# Fitting a nanobody to a Halobacteriales cytidine deaminase

How does a protein grip a surface that mixes charged groups, greasy side chains and exposed backbone? This site on a cytidine deaminase from Halobacteriales sets a helix beside an acidic loop and a strand, and a binder must replace the water it strips from their polar groups. Every structure and effect on binding here is a model's prediction, untested in the laboratory.

Target: MDVQPPPSDAELLTDPGQRLVEHAREATETAFDPEHFDGAHMVGAAVRTTDGDVFTGVSQPAGVGRASVCAEPSALSAARIAGADGFAASAAVRHPLPDEDREFEVVSACGVCRELLCDYDESCAVIFPTTDGPRKAPVESLLPTRHW

Starting nanobody: DVQLVESGGGLVNPGGSLRLSCAASGRTLSTYTVGWFRQAPGKEREFVVAIDVNGLTLDAVSLEGRFTISRDNAKNTVYLQINSLRPEDTAVYYCASFETGGGYLSPRPEKYDYWGQGTLVTVSS

A model of the two together, with the target as the first chain:
């Protein structure tokens, strides 16, 4: 499956974006359990607030696929409990499965996480993969034709 | 309440290394984010590095990874390893903490509720 072209306002990561990806990677490394659901996909997320605080979260894989929860909501929830008013950036990283010959990968926020982030800060930069490496764009740029 | 005491400061030559300790009493640090800050004479406090309850760290990008934080919950102590010391690293180094229910790292000094008295690091010029 070919990767879609990035939004026209996509930008290369700067040092803070690269550090945020590292935090997401560290979160997924912490939570990964190779024996849980045969090494179910573990995604870690990191959110940086406009005040510079960083919160991490991990996905909650479930035996019934629809019950699984993405990583970004838990990081966002922690930030909101701490009183965060704005969100500067979000990143998510997938842990390789035990039998994969692959590296950790930056992954896009799913549609649910895009909607969630947009509801709380539409200018939050979301980090996503491209063929030339990770890039970022405001989350609203990743929700085309949004009218709600 | 938690009480924090820094130690390990001193005079070092440029290029040297130093390990600072932050010992806690009163409460265990296991539910605390712990950070290191520094203040050079005539300057504002500067964030150096922090470690959260899960062992994840946030460091100041400008310090080029020369500062490494670690925690030993059994000893109720946090360490700051400073490598490749430079004269501009001369400062009073402060250990600080705040309690949190999860992974929460902050570079903001106003977030930290408990502070030590500081330990002086002097790097000869």

Numbering runs sequentially along each chain, without an antibody scheme. The binder's CDR2 loop meets the target's helix at R19, H23 and E26, while CDR3 lies along target residues D51 to F55. Each step makes replacements in the running best, initially the starting nanobody, and is compared with it.

## CDR3 at the acidic loop

Does P107N leave the binder's affinity intact?

Prediction: No, affinity drops sharply. Binder P107 rests against target G52, but with asparagine the model finds no reliable docking. Proline probably both stiffens CDR3 and fits closely against a residue with no side chain.

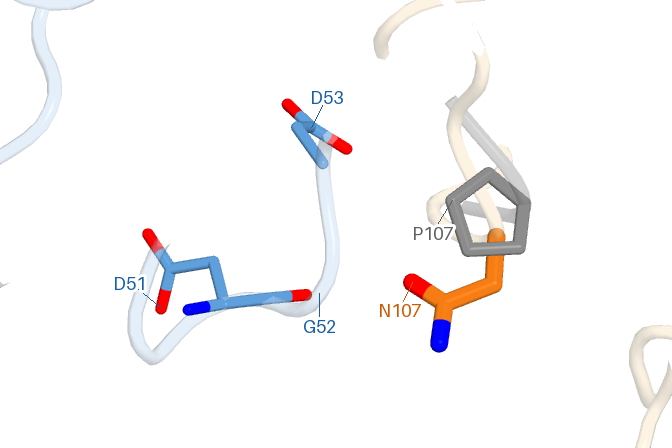
P107N near target D51, G52 and D53, with the old side chain gray, the new one orange and target residues blue. Each close-up shows one of several predicted models, with close polar atoms joined by dashes; the text counts only contacts that most of the models share.

## Contacts along the helix and strand

Can you tell me whether L56F/S106R improves affinity?

Prediction: No, affinity falls steeply. Binder L56 leans on target E26, and S106 hydrogen-bonds to target D53. Both replacements add bulk and no convincing complex emerges, so crowding at either position is plausible.

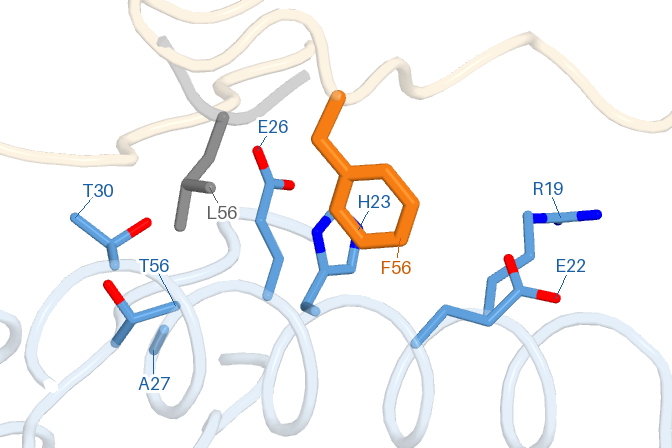
L56F among target R19, E22, H23, E26, A27, T30 and T56.

How does T57S/Y104N affect the thermodynamic favourability of binding?

Prediction: It goes far down, leaving the docking uncertain. Binder T57 bonds to target H23 through its backbone, which serine retains. Y104 hydrogen-bonds to target D53 and covers D53, F55 and A82. Losing that broad ring is the likelier cause, though the pair cannot prove it.

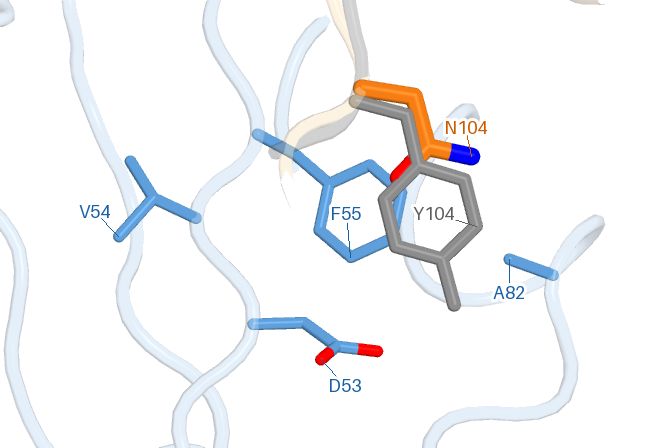
Y104N beside target D53, V54, F55 and A82.

Could D59N/S106G weaken the interaction?

Prediction: Yes, it likely weakens it greatly. Asparagine lacks the charge behind binder D59's salt bridge to target R19, and glycine lacks the hydroxyl that S106 offers target D53. Either loss could explain why the model cannot place this variant confidently.

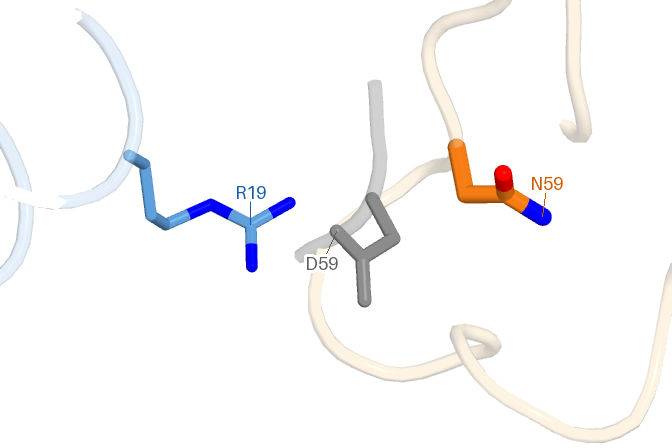
D59N next to target R19.

In brief, what is the expected effect of G103L/R108K?

Prediction: Much weaker binding, with no dependable pose. Binder G103 only grazes target V54, F55 and T56, while R108 lies against target D51 and forms a salt bridge with D53. Lysine keeps the charge, so crowding by leucine or the loss of arginine's shape may matter here.

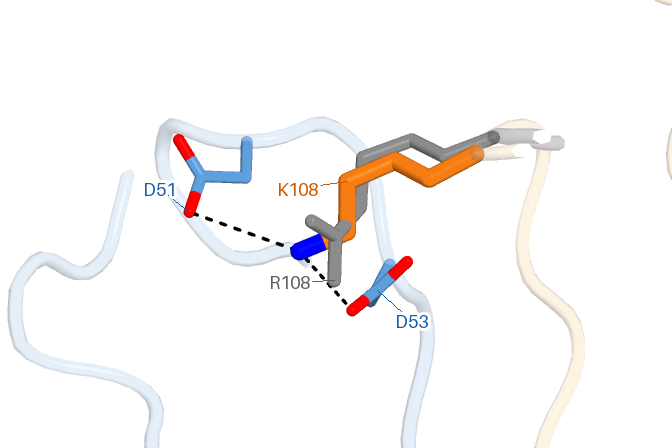
R108K beside target D51 and D53.

## CDR2 against the helix

Does L56E/T57A favour binding or disfavour it?

Prediction: It disfavours it. The model no longer settles on a docking. Glutamate at binder position 56 would face target E26, inviting repulsion, while alanine trims the residue whose backbone bonds to target H23. Their effects cannot be separated.

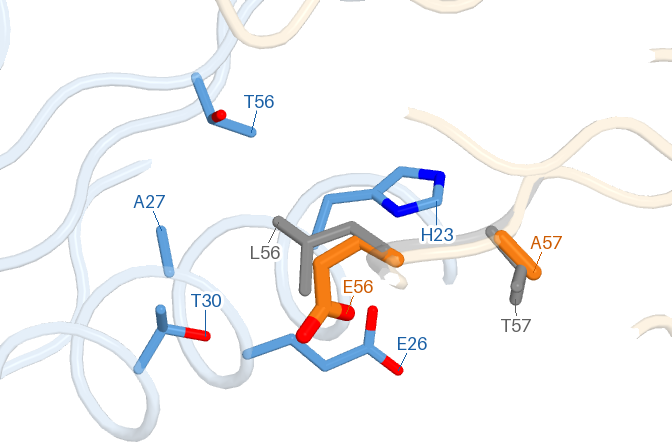
L56E/T57A laid onto the earlier design's pose, near target H23, E26, A27, T30 and T56.

Does L56G leave affinity intact?

Prediction: Affinity actually increases. Glycine keeps only a glancing contact with target E26, but binder N54 now packs against target T30, and binder G103 gains a backbone hydrogen bond with target T56. Removing leucine seems to let both loops settle closer, which also fits the poor showing of the pairs containing phenylalanine or glutamate here. L56G enters the running best.

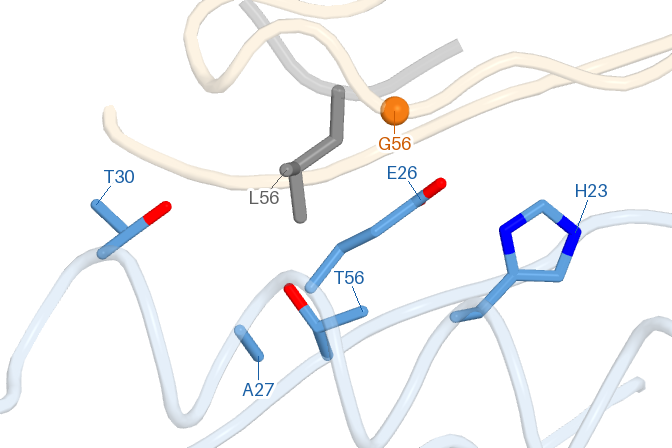
L56G near target H23, E26, A27, T30 and T56.

## The charged and polar contacts

Would you say D59I/S106R improves affinity?

Prediction: No, affinity drops heavily, and the model loses confidence in the complex. Isoleucine cannot form binder D59's salt bridge with target R19. Arginine might seem a natural partner for target D53, but it may be too long to stand in for S106.

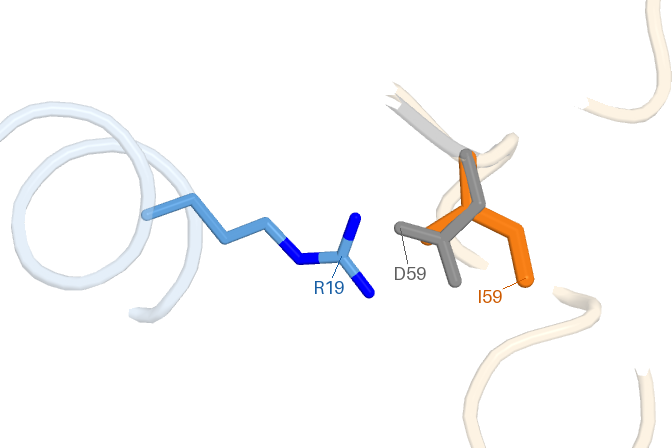
D59I laid onto the earlier design's pose, beside target R19.

What does G103N/P107L do to the favourability of binding?

Prediction: It goes down markedly, with no trustworthy docking. Binder G103 pairs its backbone with target T56, and P107 sits on target G52. Asparagine may disturb the first contact, while leucine, though nonpolar, cannot constrain the backbone as proline does.

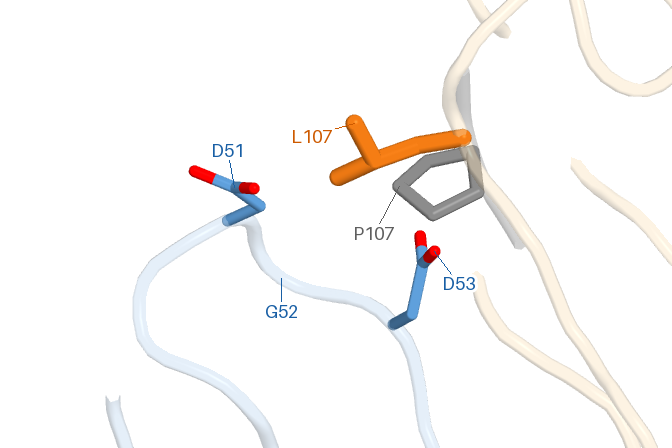
P107L near target D51, G52 and D53.

Could G103E/S106Y weaken the interaction?

Prediction: Yes, it likely weakens it severely. Two small binder residues that hydrogen-bond to target T56 and D53, respectively, become large ones, and the pose is unresolved. Tyrosine still has a hydroxyl, but carries it much farther from the backbone than serine does.

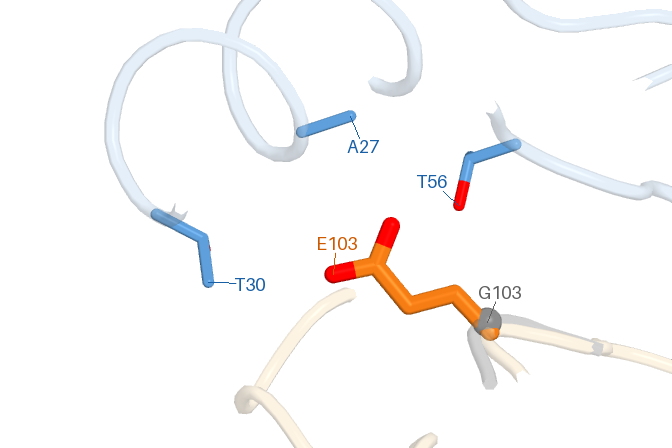
G103E laid onto the earlier design's pose, near target A27, T30 and T56.

What effect should we expect from Y104Q/R108V?

Prediction: Greatly diminished binding, without a credible pose. Glutamine can hydrogen-bond but lacks the ring that binder Y104 spreads over target F55 and A82. Valine cannot reproduce R108's salt bridge to target D53. Both losses may contribute.

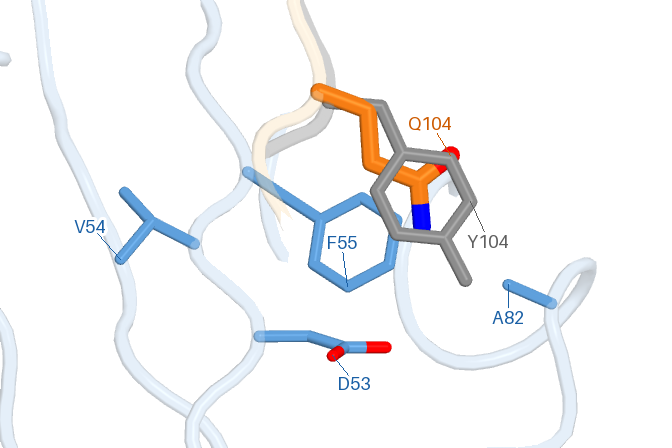
Y104Q laid onto the earlier design's pose, beside target D53, V54, F55 and A82.

Does G103L/S106N favour binding or disfavour it?

Prediction: It strongly disfavours it, and the docking is again doubtful. Leucine may crowd binder position 103's backbone bond to target T56, and asparagine may miss serine's geometry at target D53. Neither position has been changed alone, so both explanations remain tentative.

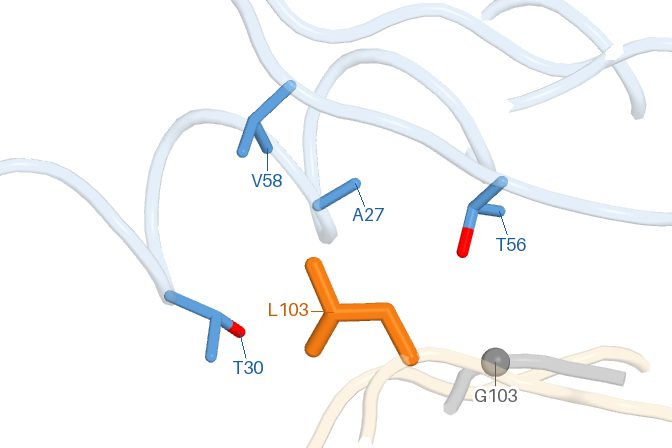
G103L among target A27, T30, T56 and V58.

## The helix face and strand edge

Does T57F/L105V leave affinity intact?

Prediction: Affinity in fact rises. Binder F57 keeps the backbone bond to target H23 and adds packing against target R19, whose flat charged group suits an aromatic ring. V105 keeps the backbone pairing with target V54 and now packs against it too; valine's branched shape suits strands.

Binder D52 and N54 also gain hydrogen bonds to target H23 and T30, respectively. The credit cannot be divided, and both replacements join the running best.

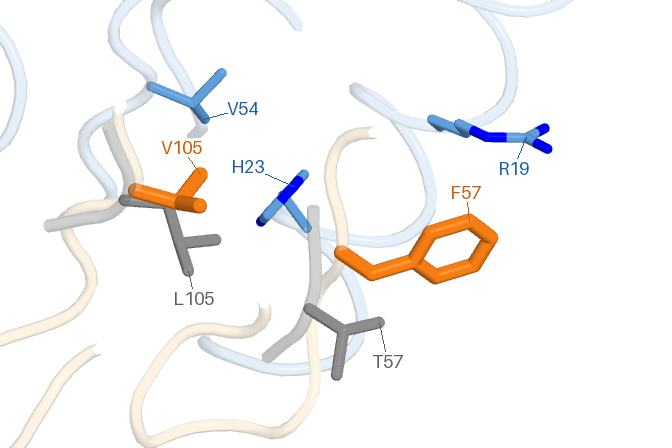
T57F/L105V with target R19, H23 and V54.

Can you say whether R108Q improves affinity?

Prediction: No, affinity holds about steady. In the running best, binder R108 packs against target D51 and forms salt bridges with D51 and D53. Glutamine offers a hydrogen bond to D53 instead, and binder V61 gains contact with target P16. The positive charge therefore seems dispensable in this design, but with no clear gain, R108 stays.

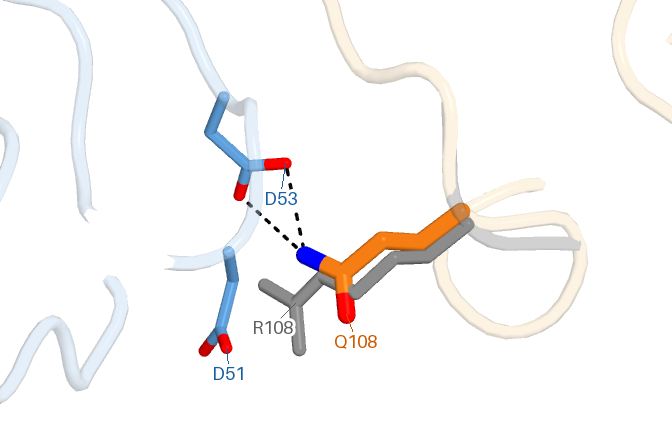
R108Q beside target D51 and D53.

How does F57W/Y104W affect the favourability of binding?

Prediction: It goes up. Binder W57 maintains the contacts with target R19 and H23. W104 still covers target D53, F55 and A82 and hydrogen-bonds to D53, as its ring NH allows.

Binder P107 gains packing on target D53, while binder D52 loses its bond to target H23. These changes do not clearly explain the gain, though larger rings may bury more surface. The pair is carried forward together.

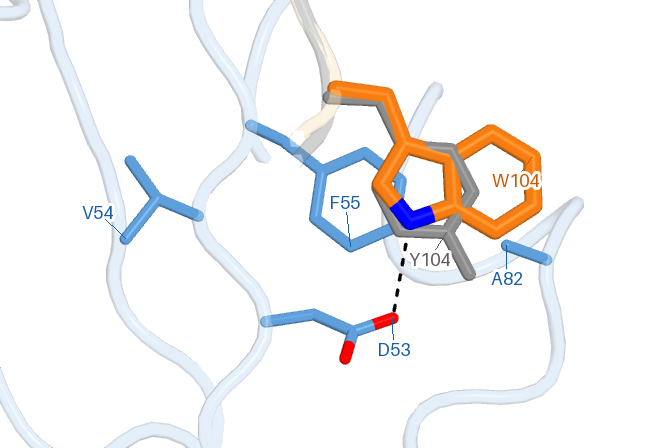
Y104W against target D53, V54, F55 and A82.

## The whole interface

The best design overall carries L56G/T57W/Y104W/L105V. It is predicted to bind far better than the starting nanobody, with moderate confidence in the modelled interface.

Final nanobody: DVQLVESGGGLVNPGGSLRLSCAASGRTLSTYTVGWFRQAPGKEREFVVAIDVNGGWLDAVSLEGRFTISRDNAKNTVYLQINSLRPEDTAVYYCASFETGGGWVSPRPEKYDYWGQGTLVTVSS

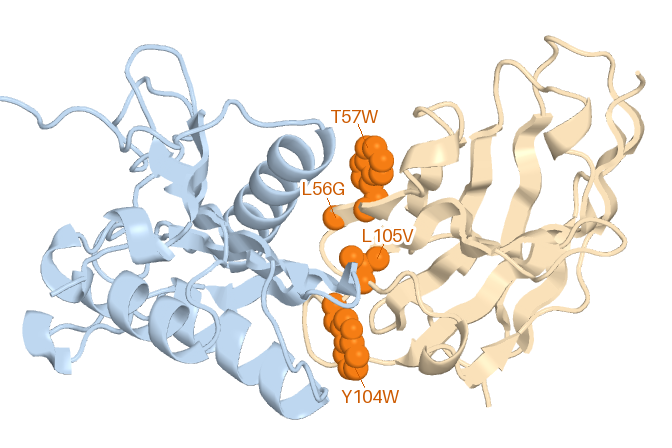
The final complex, with the target pale blue, the binder pale orange and side chains that differ from the start as orange spheres.

So what does this target want? Along the helix, the predictions favour glycine at binder position 56, whose backbone ends up bonded to target E26, with N54 reaching target T30. They favour an aromatic residue at binder position 57, lying on target R19 while its backbone bonds to H23.

Along the strand, they favour binder G103 and V105 pairing backbones with target T56 and V54. Between these, position 104 suits a large ring that covers target F55 and A82 and donates a hydrogen bond to D53. Binder S106 and P107 complete the fit at target D53 and G52, and position 108 accepts arginine or glutamine as a partner for D53.

The predictions argue against bulk at binder positions 56, 103 and 106, losing the ring at 104, and replacing P107. Variants lacking binder D59 also fare poorly, although its salt bridge is not among the final contacts. Most of these cautions rest on paired replacements, so the share of each position remains uncertain.